Mutations in a minibinder against a tail fiber assembly protein

The target was the tail fiber assembly protein from Lelliottia sp. V104_15.

Target sequence: MGKIFYSASKRGFFLEEDKAIYEDASGWPMDALEISQQMYEDLLSGQSNGQQIIPDATGYPVLVTPEVDPKVVTAQNTDQFNRLLIATSAAAFPLQSAVTLGIATSEDQSALAALQQYAIDLANTDLSQNPAAFPAAPAGVKLPI

Starting binder sequence: MKKYKLEIVIRLKDGKKKLEEVELEDLENLSPEELNDVIKEKVKEAVKEVVGKKEIKLKLVGGPLQGFIKHYTFEYQADDGTSVHANLFELQ

This is the structural model for those sequences.
Amino acid sequence: MGKIFYSASKRGFFLEEDKAIYEDASGWPMDALEISQQMYEDLLSGQSNGQQIIPDATGYPVLVTPEVDPKVVTAQNTDQFNRLLIATSAAAFPLQSAVTLGIATSEDQSALAALQQYAIDLANTDLSQNPAAFPAAPAGVKLPI
Amino acid sequence: MKKYKLEIVIRLKDGKKKLEEVELEDLENLSPEELNDVIKEKVKEAVKEVVGKKEIKLKLVGGPLQGFIKHYTFEYQADDGTSVHANLFELQ
Repeated sequence: MGKIFYSASKRGFFLEEDKAIYEDASGWPMDALEISQQMYEDLLSGQSNGQQIIPDATGYPVLVTPEVDPKVVTAQNTDQFNRLLIATSAAAFPLQSAVTLGIATSEDQSALAALQQYAIDLANTDLSQNPAAFPAAPAGVKLPI
Repeated sequence: MKKYKLEIVIRLKDGKKKLEEVELEDLENLSPEELNDVIKEKVKEAVKEVVGKKEIKLKLVGGPLQGFIKHYTFEYQADDGTSVHANLFELQ
């Protein structure tokens, strides 16, 4: 990847390899400051962990923990909880059915127990925390992308 | 009512590039998840138009996976090898 620039005025990242395309349209930002590849990757990773990218006093990008409404935090965590619970239930249902019908293998019974314990751990997660401390999912729990 | 522009740089597998621009309004009242969904749908439609496909799958590979903060840069990877670099910014 070529050189990477940050524009404080547009609060966005601009790749040098795309400069000609921008110049044919909205223009290359006059305040673009070069940043390292490692800094770019760290900044985008921070966004994935709930941090916000803002310019500092010199125009360089920094990560900050945003001030968030507790209702938004709880709503997001509730949505994630519901997604995990639905996926857990979907994984558990065939295993529970096999147990109920008397055809479950020992592996089926172990996988079912792991999913049942995970569901209990999910139910005990404090959804008001930012981020919520969701337990690690066992095999078979798959979230859509 | 605040207005925004989404600048979408689409990089095809063969190295050809295209810039698409989309105007958006009223993003301030969206939850972070709703905002990410709106951006993803706009990016998907732009990519489908550029590559000429009826369906395409995008994966967010840079930026928030569960955004609750408005983000200004997004990176996507499509299932056909297309990549996307998008910037969202407010219009004055």

All structures and binding changes described here were computational predictions, not experimental observations.

The first variant changed binder proline 64 to methionine and was predicted to be neutral. This loop proline had rested against target Gln47, whereas the methionine hydrogen-bonded to target Ser48 through its backbone, and binder Gln66 gained contacts with target Ser48 and Asn49. The exchange appeared roughly even, and the starting design remained the current lead.

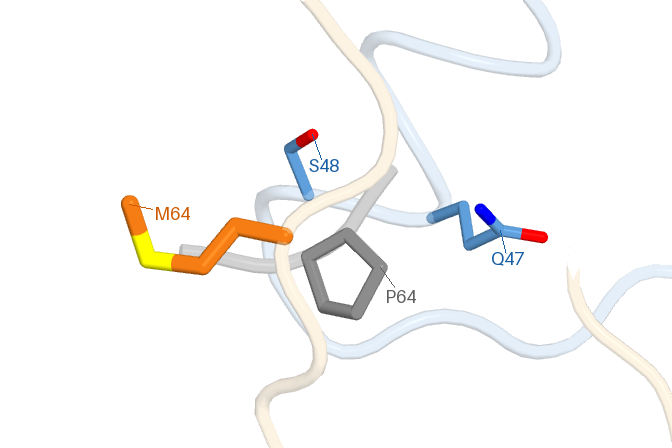
Binder proline 64 to methionine near target Gln47 and Ser48, with the old side chain gray, the new one orange and target residues blue. Here and below, any dashes link polar atoms that lie close in one sampled model; the text goes by what most predictions agree on, which may be fewer bonds.

Mutating binder asparagine 87 to histidine was predicted to be deleterious. From the fifth strand, the asparagine had lain against target Gly12 and hydrogen-bonded to the backbone of target Phe13. The variant could not be placed reliably on the target, so a poor fit of the larger ring against that backbone was only an inference.

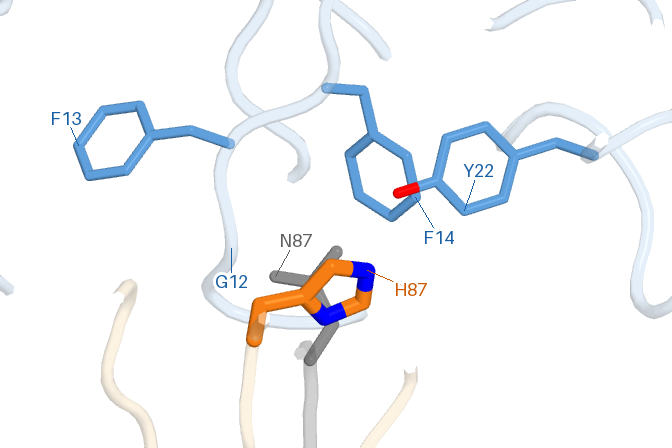
Binder asparagine 87 to histidine, with target Gly12, Phe13, Phe14 and Tyr22.

Together, binder valine 9 to asparagine and lysine 18 to phenylalanine were predicted to be severely damaging. Val9, in the first strand, had packed against target Tyr22, while Lys18, in the second, only grazed target Ile21. No dependable binding geometry emerged. A polar amide may have suited the aromatic surface less than valine did, but the mutations were not tested separately.

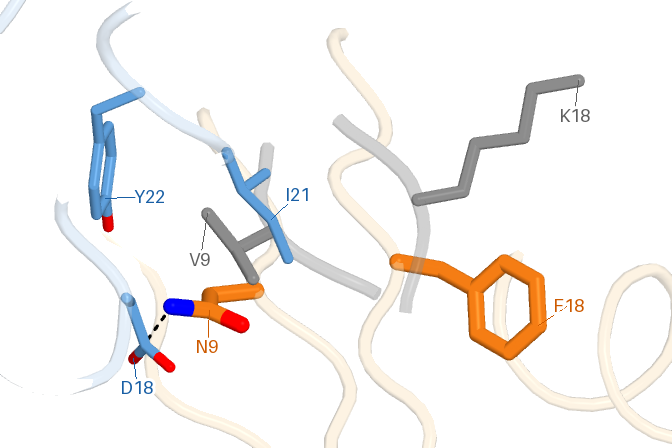
Binder valine 9 to asparagine and lysine 18 to phenylalanine, with target Asp18, Ile21 and Tyr22.

Changing binder glutamate 33 to threonine and isoleucine 69 to tryptophan was predicted to be tolerated, with no net gain. In the first helix, the threonine brushed target Asp79 and Arg83, where the glutamate had held no contact. The loop tryptophan leaned on target Gln52 and Pro66, whereas isoleucine had scarcely reached Gln52. Despite the added contact, neither mutation was kept.

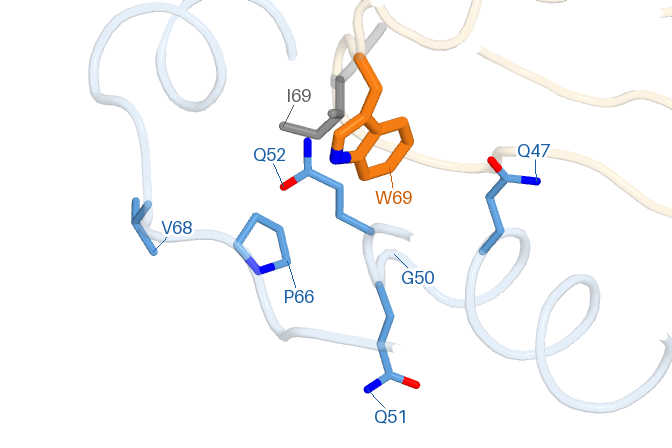
Binder isoleucine 69 to tryptophan, with target residues including Gln52 and Pro66.

The next variant combined binder glycine 62 to histidine, glycine 67 to alanine and lysine 70 to serine, and was predicted to stabilize the complex greatly. Where Gly62 had made no lasting contact, the histidine hydrogen-bonded to target Glu41, packed against target Leu44 and bonded through its backbone to target Ser48. Binder Ala67 and Ser70 had no steady partners on the target. Elsewhere, binder His85 gained a hydrogen bond to target Tyr40 and binder Gln66 met target Asn49, while binder Gly63 and Pro64 loosened their hold.

A ring able both to pack and to hydrogen-bond plausibly suited this partly polar target helix, although the other mutations may have helped by shaping the loop. All three were carried forward in the current lead.

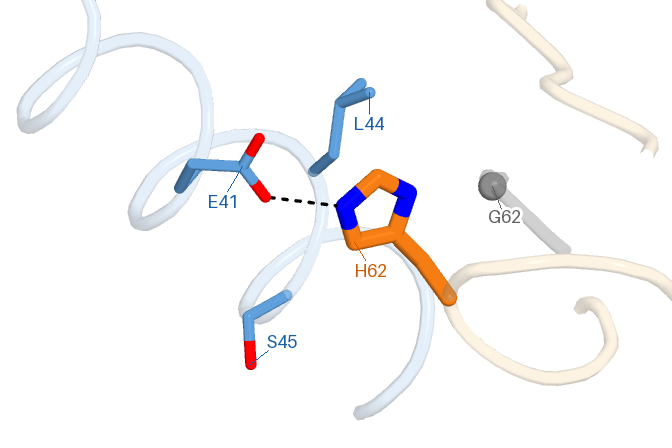
Binder glycine 62 to histidine, with target Glu41, Leu44 and Ser45.

Binder glutamate 7 to histidine with asparagine 87 to valine was predicted to be strongly deleterious. In the first strand, position 7 traded a salt bridge to target Lys10 and a hydrogen bond to target Ser26 for packing against target Tyr22, and the binder shifted. Valine had no side-chain amide to bond with the backbone of target Phe13. Like the earlier histidine at 87, this suggested a specific need for asparagine.

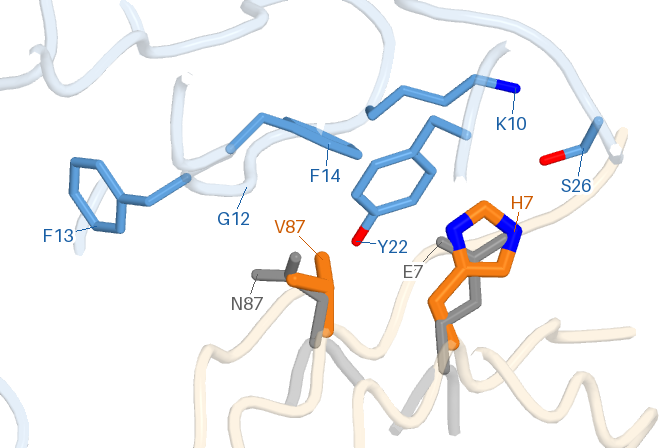
Binder glutamate 7 to histidine and asparagine 87 to valine, with target Lys10, Phe13, Tyr22 and Ser26.

A variant carrying binder lysine 18 to arginine, leucine 19 to valine and histidine 85 to tryptophan was predicted to destabilize the complex. In the second strand, Arg18 found no stable partner, and Val19 kept target Ile21 but exchanged target Tyr22 for Ala25. The fifth-strand tryptophan preserved the histidine's contacts with target Phe13 and Leu15, but not its hydrogen bond to target Tyr40. The binder also moved, which obscured the cause.

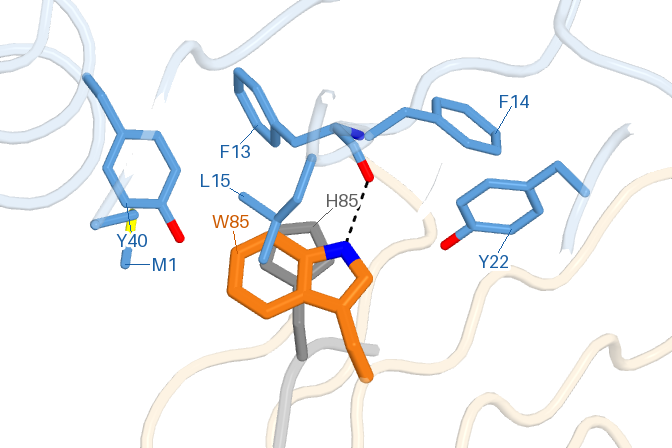
Binder histidine 85 to tryptophan, with target residues including Phe13, Leu15 and Tyr40.

Mutating binder glycine 63 to phenylalanine and phenylalanine 89 to leucine was predicted to be damaging. The new loop residue packed against target Ser48 and made a backbone hydrogen bond to it. In the fifth strand, however, leucine only skimmed target Lys10, on which the original ring had rested. That loss may have outweighed the gain, or the loop may have needed glycine's flexibility.

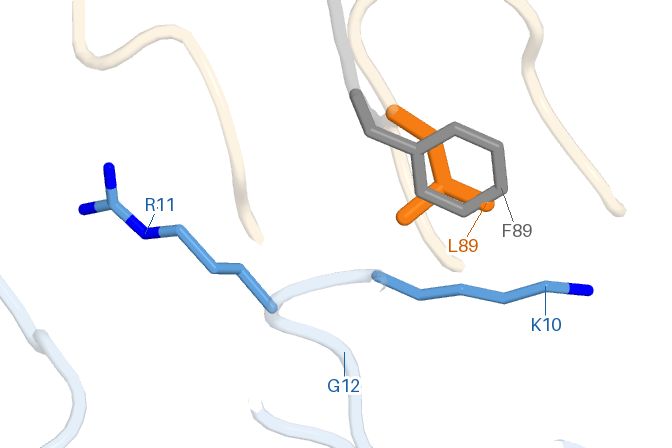
Binder phenylalanine 89 to leucine, with target Lys10, Arg11 and Gly12.

On its own, binder proline 64 to isoleucine was predicted to be deleterious. The proline had only brushed target Ser48, while isoleucine settled against target Gln47, so the contacts did not explain the result. Proline's restraint on the loop backbone may have been useful in the current lead.

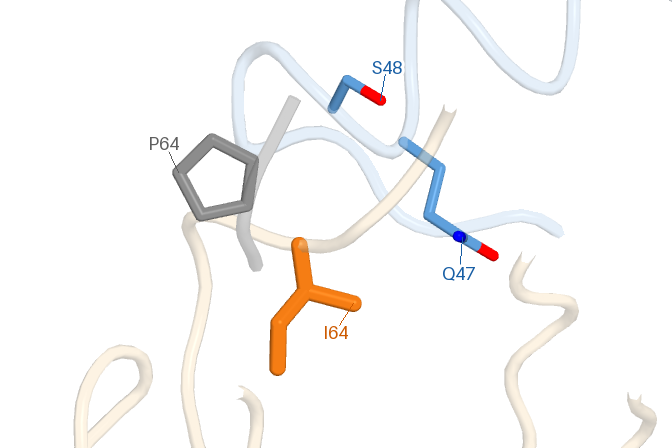
Binder proline 64 to isoleucine near target Gln47 and Ser48, with the old binder laid onto the new pose.

Binder histidine 62 to arginine, paired with phenylalanine 89 to proline, was predicted to destabilize the complex. Arginine formed a salt bridge with target Glu41 and stayed against target Leu44, and proline still met target Lys10. The binder shifted, however, and its backbone bond to target Ser48 passed from position 62 to 63. Proline lacks a backbone amide hydrogen and may have disturbed the fifth strand.

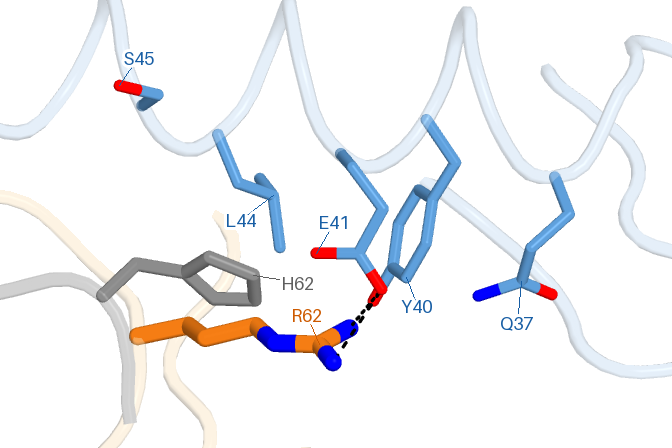
Binder histidine 62 to arginine, with target residues including Glu41 and Leu44.

Changing binder glutamate 21 to aspartate and phenylalanine 89 to lysine was predicted to be highly damaging. The shorter acid in the second strand lost a faint contact with target Ala25 and Ser26. The new lysine hardly reached target Lys10, and several contacts elsewhere rearranged. Replacing a nonpolar surface with a positive charge beside another lysine probably contributed.

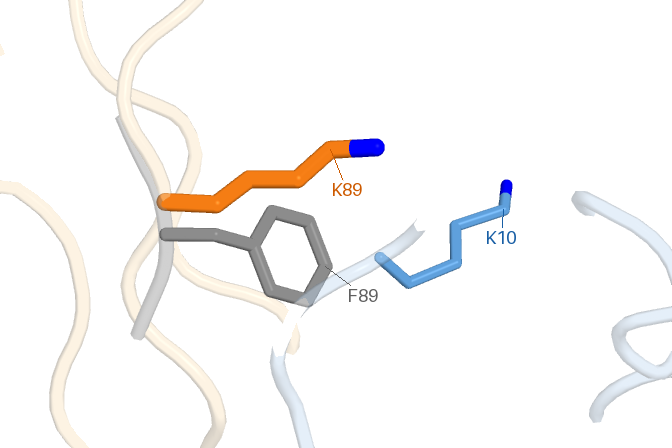
Binder phenylalanine 89 to lysine, with target Lys10.

For binder histidine 62 to phenylalanine with histidine 85 to valine, the prediction was a large destabilization of the complex. Binder His62 had engaged target Glu41 and Leu44, and binder His85 had engaged target Phe13, Leu15 and Tyr40. Neither replacement side chain could hydrogen-bond, a possible cause, but the variant's placement was too uncertain to assign new contacts.

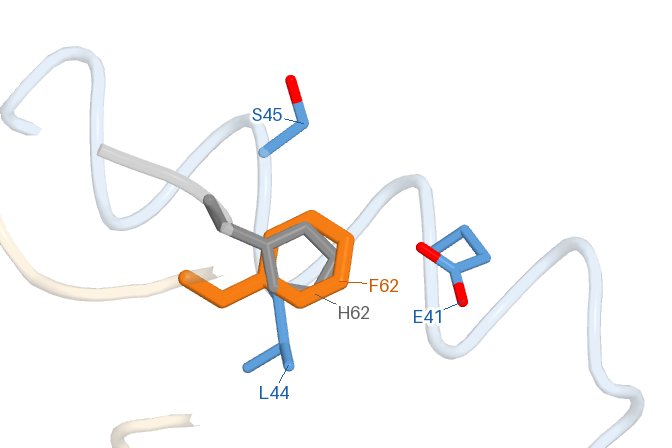
Binder histidine 62 to phenylalanine near target Glu41, Leu44 and Ser45, with the variant laid onto the earlier design's pose.

Binder glutamine 66 to lysine with phenylalanine 89 to methionine was predicted to be beneficial. The loop glutamine had packed against target Asn49 and Gly50, whereas lysine only grazed target Ser48 and Asn49. Methionine maintained the packing against target Lys10, perhaps because its flexible, nonpolar chain could follow the lysine's hydrocarbon stem. The salt bridge from binder Glu7 to target Lys10 and the hydrogen bond from binder His62 to target Glu41 both disappeared, so the contacts did not account for the gain. This variant became the current lead.

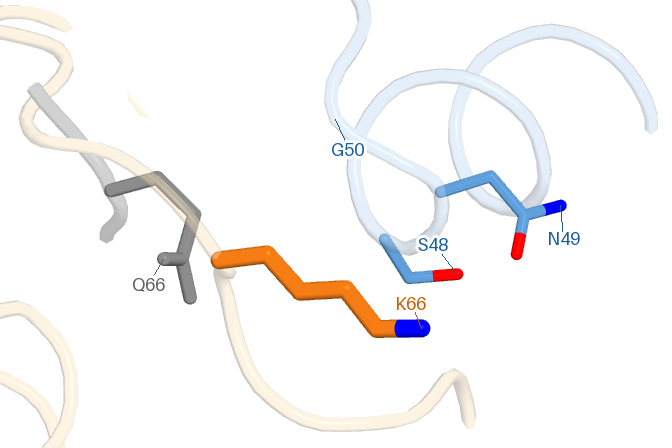
Binder glutamine 66 to lysine, with target Ser48, Asn49 and Gly50.

In this background, binder proline 64 to methionine was predicted to be deleterious. Like the proline, methionine made only glancing contact around target Ser48. Binder Lys66 gained packing against target Ser48 and Gly50, but binder Met89 lost its packing against target Lys10. A mutation that had been neutral in the starting design thus carried a cost among different neighbors.

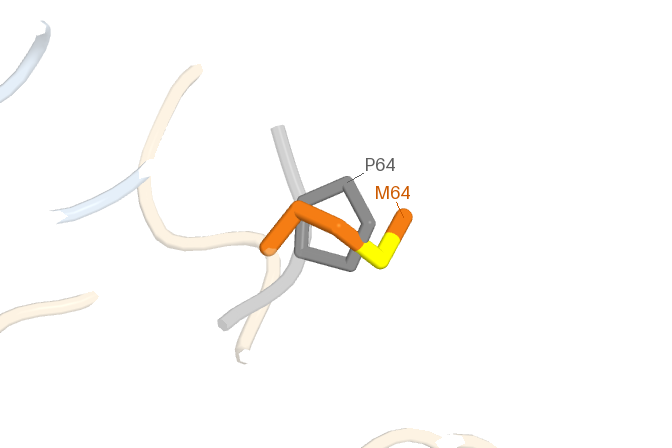
Binder proline 64 to methionine, with no target residue close enough to be drawn.

Combining binder proline 64 to methionine with phenylalanine 68 to proline was predicted to be severely damaging. These loop positions, previously with little or no target contact, gained backbone hydrogen bonds to target Ser48 and Gln52, respectively, while binder Ile69 lost its packing against Gln52. Relocating a proline may have strained the loop more than the new bonds could repay.

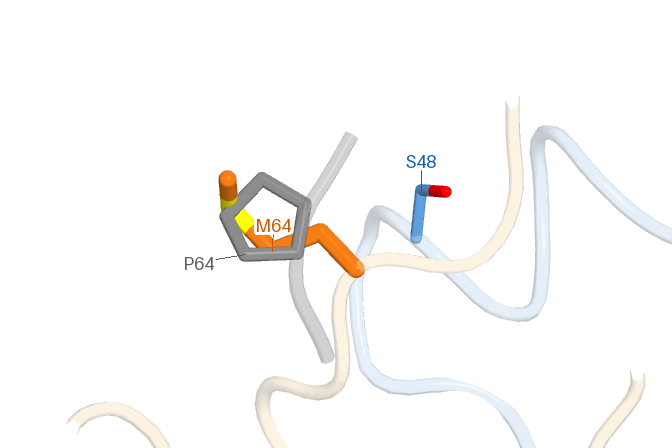
Binder proline 64 to methionine, with target Ser48.

The single mutation of binder asparagine 29 to leucine was predicted to be advantageous. The loop asparagine had scarcely reached target Arg83, whereas leucine packed against both Asp79 and Arg83 on a target helix. Binder Lys17 also gained packing against target Ile21. Charged side chains have nonpolar carbons too, and leucine plausibly covered them better than an amide had. Leu29 joined the current lead.

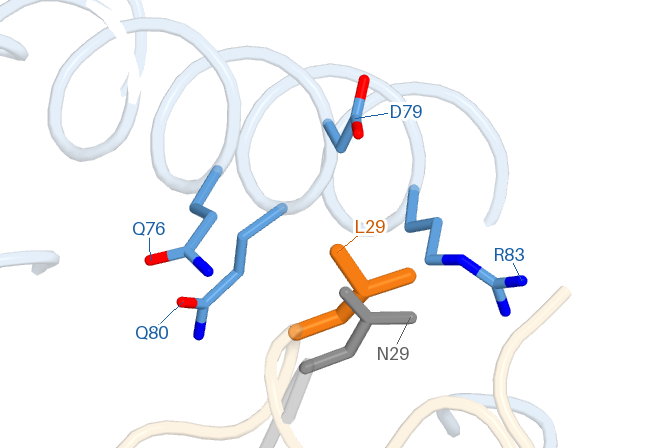
Binder asparagine 29 to leucine, with target Gln76, Asp79, Gln80 and Arg83.

Binder glutamate 33 to aspartate with histidine 71 to proline was predicted to destabilize the complex sharply. Neither acid at 33 held a target contact, and the loop proline rested against target Arg11 as histidine had. However, binder Glu34 came close to the like-charged target Asp79, and binder Lys17 slipped off target Ile21. Charge repulsion or a constrained loop could have been responsible.

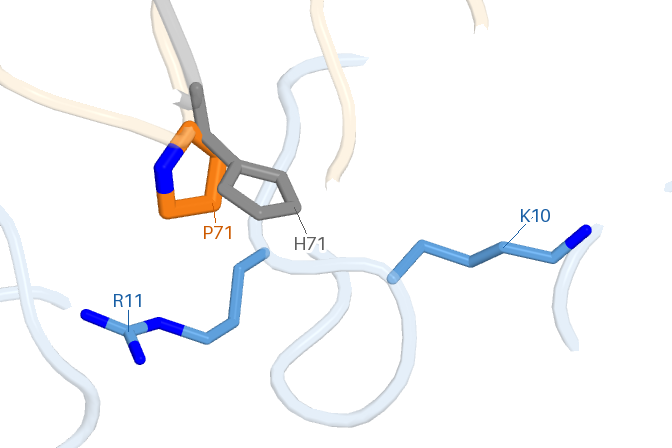
Binder histidine 71 to proline, with target Lys10 and Arg11.

With Leu29 in place, binder proline 64 to methionine was predicted to be damaging. Both residues merely brushed target Ser48, so the contacts offered no explanation. The result fitted the idea that the remodelled loop favored proline for its shape.

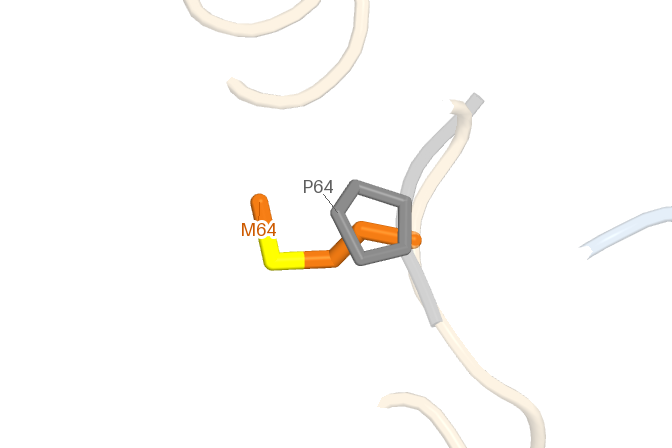
Binder proline 64 to methionine, with no target residue near enough to show.

Pairing binder proline 64 to methionine with histidine 71 to proline was predicted to be strongly deleterious. Position 64 stayed at the fringe of the interface near target Ser48, and position 71 still packed against target Arg11. Both variants containing Pro71 had fared very poorly while retaining that contact, which suggested a backbone cost, although the mutation was never tested alone.

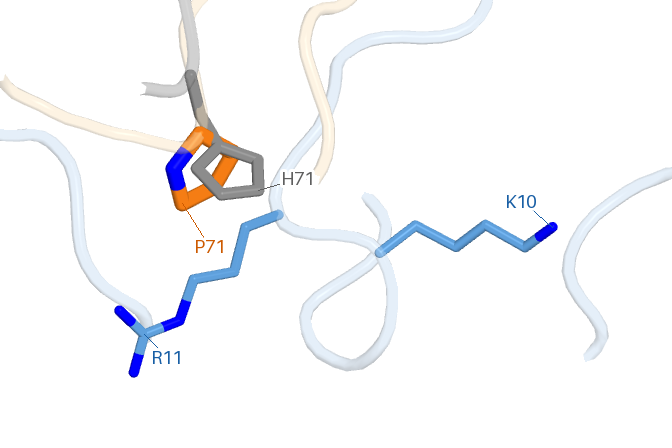
Binder histidine 71 to proline, beside target Lys10 and Arg11.

The best design overall was the lead established by asparagine 29 to leucine. It carried Leu29, His62, Lys66, Ala67, Ser70 and Met89, and was predicted to form a far more stable complex than the starting binder.

Final binder sequence: MKKYKLEIVIRLKDGKKKLEEVELEDLELLSPEELNDVIKEKVKEAVKEVVGKKEIKLKLVHGPLKAFISHYTFEYQADDGTSVHANLMELQ

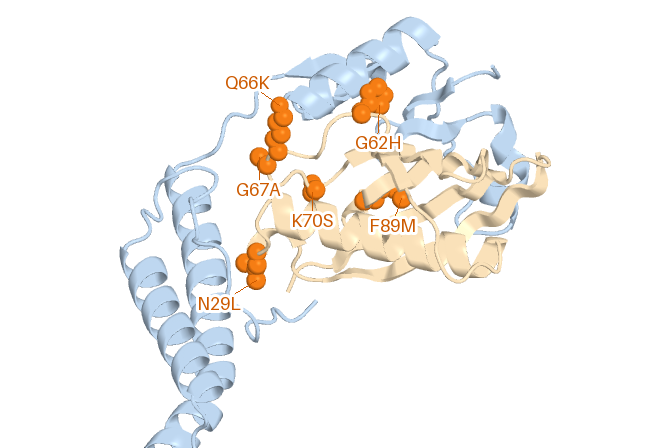
The whole final complex, with the target pale blue, the binder pale orange and side chains that differ from the start as orange spheres.

Taken together, the predictions favored a binder whose fifth strand hydrogen-bonded to the backbone of target Phe13 through His85 and Asn87, with His85 also reaching target Tyr40. They favored a sizeable nonpolar side chain at binder position 89, methionine or phenylalanine, against target Lys10. In the binder's loops, they favored histidine at 62 against target Leu44 and leucine at 29 against target Asp79 and Arg83, though only the leucine's benefit was isolated. Binder Val9 and Leu19 supplied nonpolar cover for the patch around target Ile21 and Tyr22, while binder Arg11 and Lys17, never varied, supplied positive charge near target Glu17 and Asp18.

The predictions disfavored replacing binder Asn87 or, once its loop had been remodelled, Pro64. On the less direct evidence of combined mutations, they also disfavored replacing binder His62 or His85, and introducing asparagine at 9, lysine at 89, or proline at 68, 71 or 89.